User: The target is a bacterial PfkB domain-containing carbohydrate kinase, possibly just one domain of it: MKKIETIEDMDKYGKKIIEMGAQNAIVSYGKKGSMFFSKDGHSYISEEIHVNEVVNSVACRDAMISGFIGTLARTSDTLEAYKVAVAAATATAEVLDLPTREEIEKIIPKVVINQFS

The starting binder is a nanobody, numbered sequentially along its chain: DVQLVESGGGLVNPGGSLRLSCAASGRTSSNYPMGWFRQAPGKEREFVVAIITPDYTKDAVSLEGRFTISRDNAKNTVYLQINSLRPEDTAVYYCASPRPGSVGDPRTEGGYDYWGQGTLVTVSS

The two are predicted to dock like this:
């Protein structure tokens, strides 16, 4: 497996995951960022809205996946699903315990997603 | 509603440097992309450089790294540093910002909703 050293390397990696058959992929980078890949051929990038340190990266990844899958099932909107996923991970990074729905919902409008490529 | 005002344009000699400013008013955030574009006489407006995330910027490859974007959040201002100026850099330079909540390509005009009026940079030949 090629070592991922840059955001541009991550872009190539994520697009290859889609080429191999995945419908959607979220790939984390660093402590606060991620990219989202879908069959539309584009990639998107966002950074979690947190200021200091991710206490439990496993919990953040689990929250991101749960937020994505739940929202996609409800709405069938992949970008909205990614937005909620980022909000859930952000809320989890800000607390020692599990975040509430209200905490996640307050973060959703603050999430910024940009098309990377 | 966001208002953008560019400043700092002027006449410069080839090889010189210039820093442009883009003062933003209204609702902006350090997380939103901000970009610089330019339009030379008789040409279409073209992408120069953007802040895509707080930690990632992207410039037009054809400009060979001579253009650098930076942001001062306390002053709500974005800067464009232009180095090694060439006559072909003569253009009106525009800054741009997206509407909150939009998702677009920050390297294209379509990725932005608010535009300044522009500032002219003239590089003597």
């Amino acid at each position: 497996m090629k070592k991922i050293e840059t955001i541009e390397d991550m872009d190539k990696y994520g697009k290859k995951i889609i080429e191999m058959g995945a419908q959607n992929a979220i790939v984390s980078y660093g402590k606060k960022g991620s990219m989202f890949f879908s069959k539309d051929g584009h990639s998107y990038i966002s950074e979690e809205i947190h200021v200091n340190e991710v206490v439990n990266s496993v919990a953040c990844r689990d929250a991101m996946i749960s937020g994505f899958i739940g929202t996609l099932a409800r709405t069938s909107d992949t970008l909205e699903a990614y937005k909620v996923a980022v909000a859930a991970a952000t809320a989890t990074a800000e607390v020692l315990d599990l975040p509430t729905r209200e905490e996640i919902e307050k973060i959703i409008p603050k999430v910024v997603i940009n098309q990377f490529s | 509603d966001v208002q953008l005002v560019e400043s700092g344009g002027g006449l410069v000699n080839p090889g010189g440097s210039l820093r442009l400013s883009c003062a933003a008013s209204g609702r902006t955030s350090s997380n939103y992309p901000m970009g610089w574009f330019r339009q030379a006489p008789g040409k279409e407006r073209e992408f120069v450089v953007a802040i895509i995330t707080p930690d990632y910027t992207k410039d037009a490859v054809s400009l060979e790294g001579r253009f650098t974007i930076s942001r001062d959040n306390a002053k709500n201002t974005v800067y464009l540093q232009i180095n090694s100026l060439r006559p072909e850099d003569t253009a009106v330079y525009y800054c741009a910002s997206p509407r909150p909540g939009s998702v677009g390509d920050p390297r294209t005009e379509g990725g932005y909703d608010y535009w300044g009026q522009g500032t002219l940079v003239t590089v003597s030949s």

How does it sit?

Expert: All structures and binding effects here are computed predictions, not experimental findings. The nanobody meets a patch of strands and loops near the target's C-terminus. In CDR1, Tyr32 and Pro33 rest on the target's Val112 and Asn114. CDR2 reaches the target's Ile7, Glu8, Ile45, Glu47, Asn114 and Phe116, while CDR3 runs along its Ile113 to Phe116. Each candidate mutates the nanobody and is compared with the template, the best design so far.

User: What does Ser102Asn do?

Expert: It underperforms in silico. Ser102, in CDR3, only grazes the target's Ile113, and the candidate has no reliable pose, so the contacts offer little explanation.

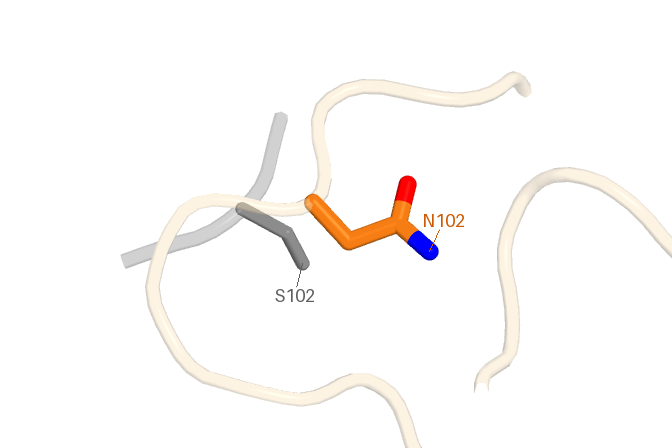
Ser102Asn on the template's pose, with old side chains gray, new ones orange and target residues blue, though none is near enough to draw here. The close-ups each come from a single predicted structure, whose polar contacts are dashed; the discussion ignores those that don't recur across predictions.

User: And Tyr56Arg, in CDR2?

Expert: Predicted affinity is lower. Tyr56 lies against the target's Ile7 and Phe116 and hydrogen-bonds to Glu8. Arginine could in principle pair with that glutamate, but its placement is uncertain, and it probably replaces the flat ring poorly.

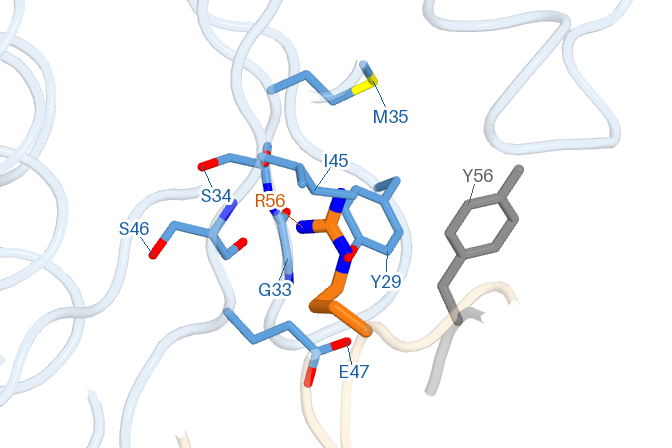
Tyr56Arg on the template's pose, near the target's Tyr29, Ile45, Ser46 and Glu47.

User: What about Asp105Thr?

Expert: It scores below the template. Asp105, in CDR3, rests against the target's Gln115. Threonine removes the charge and adds a branch, but without a dependable pose it is unclear which matters.

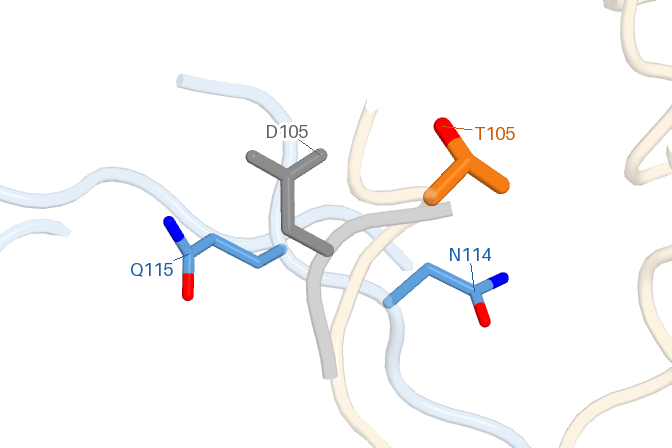
Asp105Thr on the template's pose, beside the target's Asn114 and Gln115.

User: How does Tyr56Phe fare?

Expert: It comes out behind in the prediction, with no settled pose. Phenylalanine keeps the ring but lacks the hydroxyl that can bond to the target's Glu8, which suggests the ring alone is insufficient.

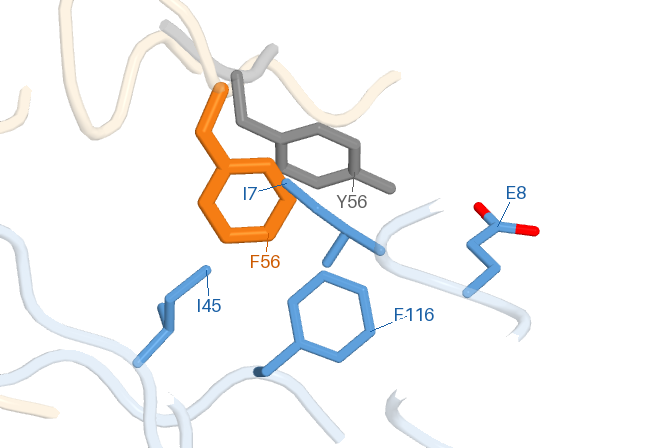
Tyr56Phe on the template's pose, with the target's Ile7, Glu8, Ile45 and Phe116.

User: What happens with Ile52Gln?

Expert: It is predicted to bind worse. Ile52, in CDR2, leans on the target's Asn114. The candidate cannot be placed reliably; perhaps flexible, polar glutamine gives less support than a compact hydrophobic side chain.

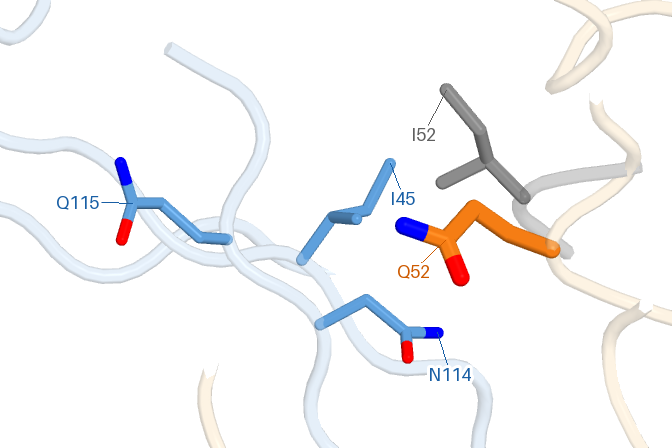
Ile52Gln on the template's pose, near the target's Ile45, Asn114 and Gln115.

User: And Pro54Ala?

Expert: It outperforms the template in silico by a wide margin and becomes the new template. Pro54, in CDR2, rests against the target's Glu47, whereas Ala54 hydrogen-bonds to it through the backbone. Proline has no amide hydrogen to donate, so freeing that group plausibly helps.

The interface also shifts. The nanobody's Tyr56, Pro98 and Pro100 gain contact with the target's Ile45, Val112 and Lys110, respectively. Hydrogen bonds from Tyr56 to the target's Glu8 and from Arg107 to its Phe116 backbone disappear.

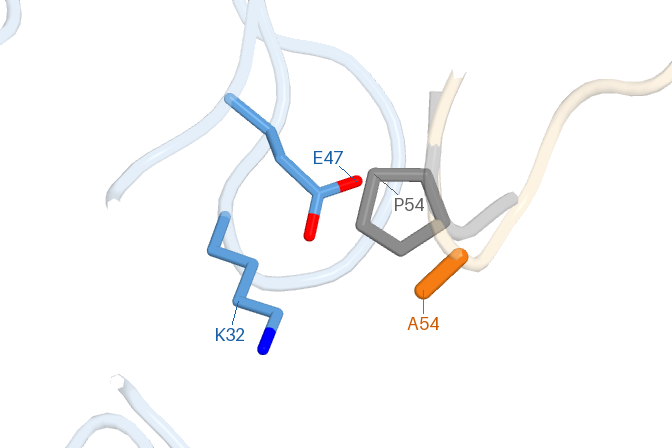
Pro54Ala, with the old binder laid onto the new pose beside the target's Lys32 and Glu47.

User: With Ala54 in place, what does Ser102Leu do?

Expert: Predicted affinity is much lower. Ser102 now shares a backbone hydrogen bond with the target's Ile113, and the leucine candidate has no trustworthy pose. As asparagine also falls behind, larger side chains may disturb this stretch of CDR3.

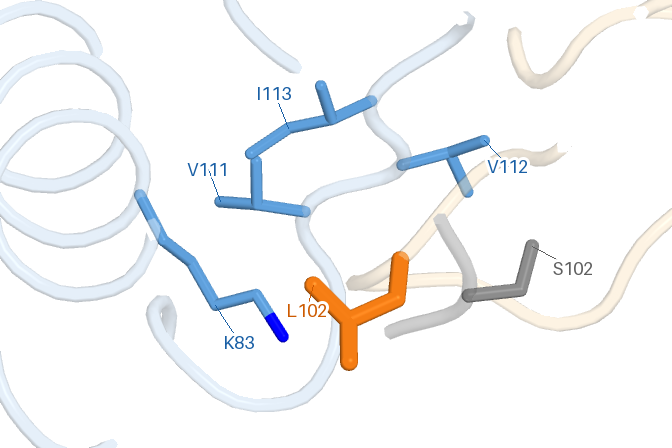
Ser102Leu on the template's pose, near the target's Lys83, Val111, Val112 and Ile113.

User: What about Asp105Ser?

Expert: It scores far below the template, and its pose is uncertain. Asp105 only brushes the target's Gln115 here, which hardly explains the drop. Serine and threonine both remove the carboxylate, so it might help shape the loop.

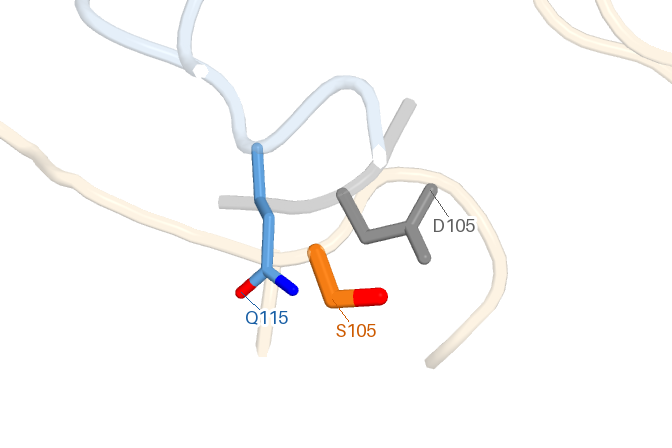
Asp105Ser beside the target's Gln115.

User: And Gly104Ala?

Expert: The candidate comes out far behind in the prediction, with no stable placement. Gly104 forms backbone hydrogen bonds with the target's Ile113 and Gln115, much as neighboring strands do. Even a methyl group may crowd that pairing or restrict the backbone.

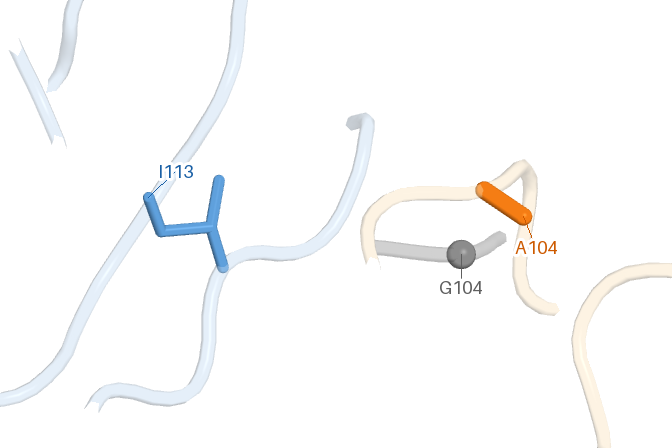
Gly104Ala next to the target's Ile113.

User: What does Tyr56Phe do on this template?

Expert: It underperforms in silico. Phe56 keeps tyrosine's contacts with the target's Ile7, Ile45 and Phe116, but the nanobody's Tyr32 loses contact with Val112. This template already lacks the bond to Glu8, so that bond cannot fully explain the preference for tyrosine.

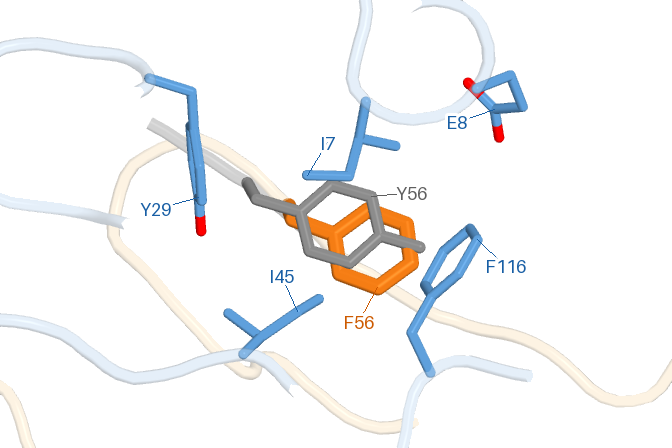
Tyr56Phe among the target's Ile7, Glu8, Tyr29, Ile45 and Phe116.

User: How about Gly104Lys?

Expert: It is predicted to bind much worse, and no reliable pose emerges. A long, charged side chain replaces the glycine that pairs with the target's Ile113 and Gln115. Together with the alanine result, this suggests little tolerance for any side chain.

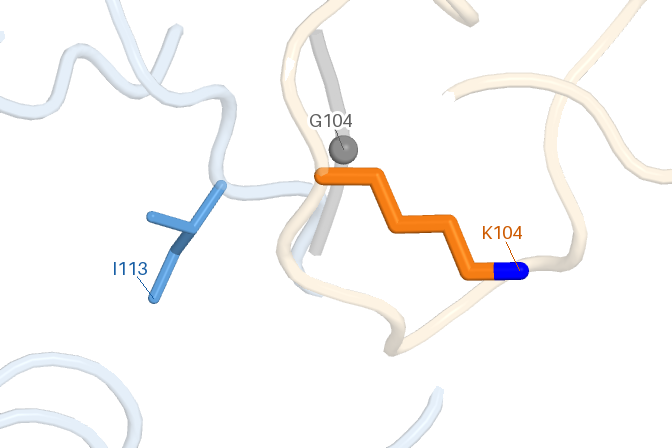
Gly104Lys next to the target's Ile113.

User: And Val103Ala?

Expert: Predicted affinity is far lower. Val103 nestles against the target's Ile113, between the backbone-bonded residues 102 and 104. The candidate's placement is unresolved, but alanine probably leaves too little hydrophobic surface to hold this segment down.

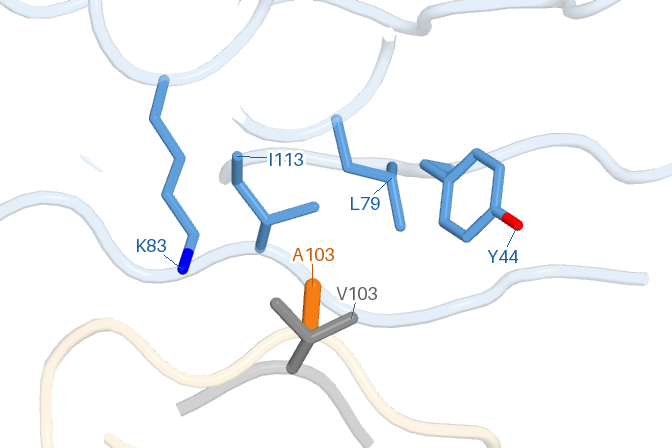
Val103Ala near the target's Tyr44, Leu79, Lys83 and Ile113.

User: What does Ser29Val do in CDR1?

Expert: It scores above the template and is carried forward. Ser29 skims the target's Ile49, while Val29 makes no lasting target contact, and the nanobody's Tyr32 loses a hydrogen bond to the backbone of the target's Lys110. The contacts do not explain the gain; an effect on loop shape is possible.

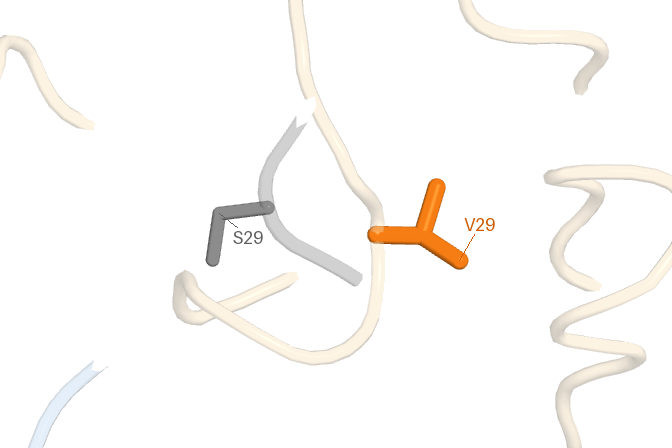
Ser29Val, with the old binder laid onto the new pose and no target residue close enough to draw.

User: What about Asp55Lys?

Expert: It underperforms heavily in silico. Asp55, in CDR2, touches the target's Tyr29 and hydrogen-bonds to the backbone of Lys31. Lys55 instead lies against Glu47, bonds to it through its own backbone, and bonds to the backbone of Glu48.

Elsewhere, Ile52 trades packing against the target's Asn114 for a backbone bond to it and contact with Phe116, and Asp59 reaches the target's Ile7. However, Tyr56 leaves Ile7, and Asn31 leaves the target's Ile49. A positive charge near glutamates looks attractive, but the rearrangement seems to cost more than it returns.

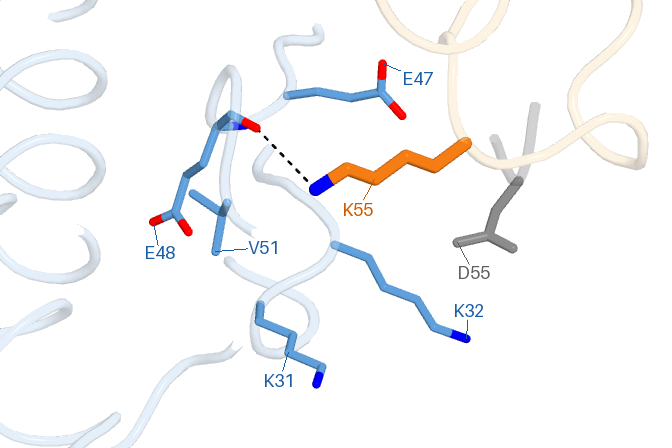
Asp55Lys, with the old binder laid onto the new pose near the target's Lys31, Lys32, Glu47 and Glu48.

User: And Gly101Tyr?

Expert: It comes out far behind in the prediction, without a dependable pose. In CDR3, the backbone of Gly101 hydrogen-bonds to the target's Lys83 and to the backbones of Pro109 and Val111. Such a close approach probably leaves no room for a ring.

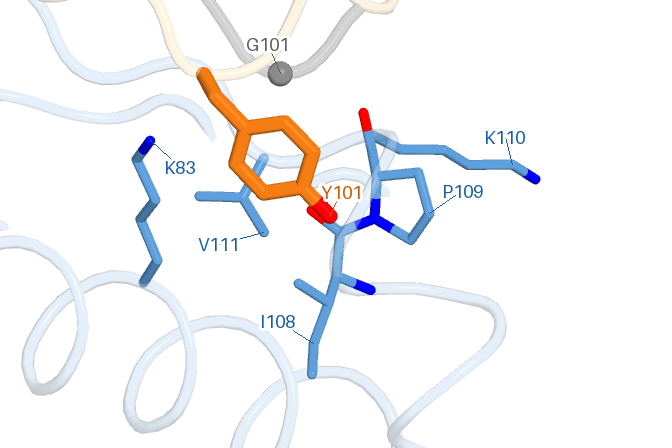
Gly101Tyr near the target's Lys83, Pro109, Lys110 and Val111.

User: How does Thr53Phe fare?

Expert: It is predicted to bind better and becomes the template. Thr53, in CDR2, hydrogen-bonds to the target's Tyr29 and touches it, Ile45 and Glu47. Phe53 gives up Tyr29 and spreads across Ile45, Ser46, Glu47 and Val112, so broader packing plausibly outweighs the lost bond.

The nanobody's Tyr32 also gains a hydrogen bond to the target's His50, Pro33 meets Asn114, and Ile52 moves from Asn114 to Phe116. Asn31 and Asp55 lose contact with the target's Ile49 and Tyr29, respectively.

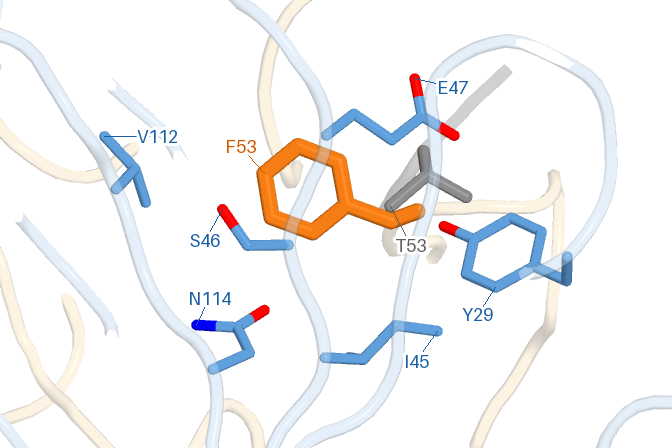
Thr53Phe among the target's Tyr29, Ile45, Ser46, Glu47, Val112 and Asn114.

User: Which design is best overall?

Expert: The one combining Ser29Val, Thr53Phe and Pro54Ala, which scores far above the start and has a confidently predicted interface: DVQLVESGGGLVNPGGSLRLSCAASGRTVSNYPMGWFRQAPGKEREFVVAIIFADYTKDAVSLEGRFTISRDNAKNTVYLQINSLRPEDTAVYYCASPRPGSVGDPRTEGGYDYWGQGTLVTVSS

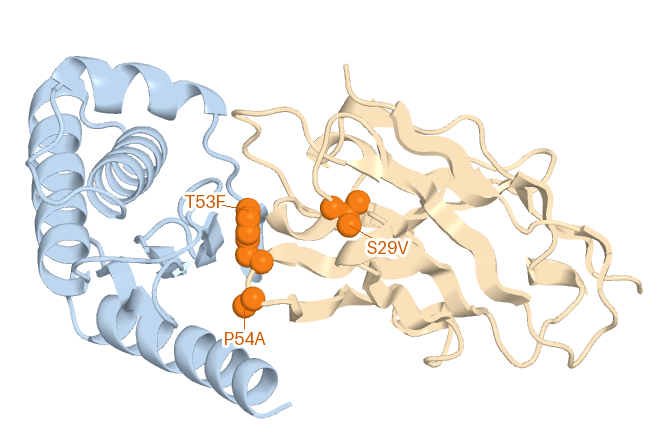
The final complex, with the target pale blue, the binder pale orange and the side chains that differ from the start as orange spheres.

User: So what does this target want from a binder?

Expert: The predictions favor a CDR3 whose backbone lies close along the target's Pro109 to Gln115. That means glycine at 101 and 104, a small serine at 102, and hydrophobic valine at 103 against the target's Ile113. Aspartate is preferred at 105, for unclear reasons.

In CDR2, they favor hydrophobic Ile52 against the target's Phe116, aromatic Phe53 across Ile45 and Val112, and Ala54 with its backbone free to bond to Glu47. Tyr56 covers the target's Ile7 and Phe116 and, in the final design, again bonds to Glu8. In CDR1, Tyr32 and Pro33 cover the target's His50, Val112 and Asn114, while Val29 appears to help indirectly.

The predictions argue against added bulk at 101, 102 or 104, trimming Val103, glutamine at 52, proline at 54, lysine at 55, and replacing Tyr56 or Asp105.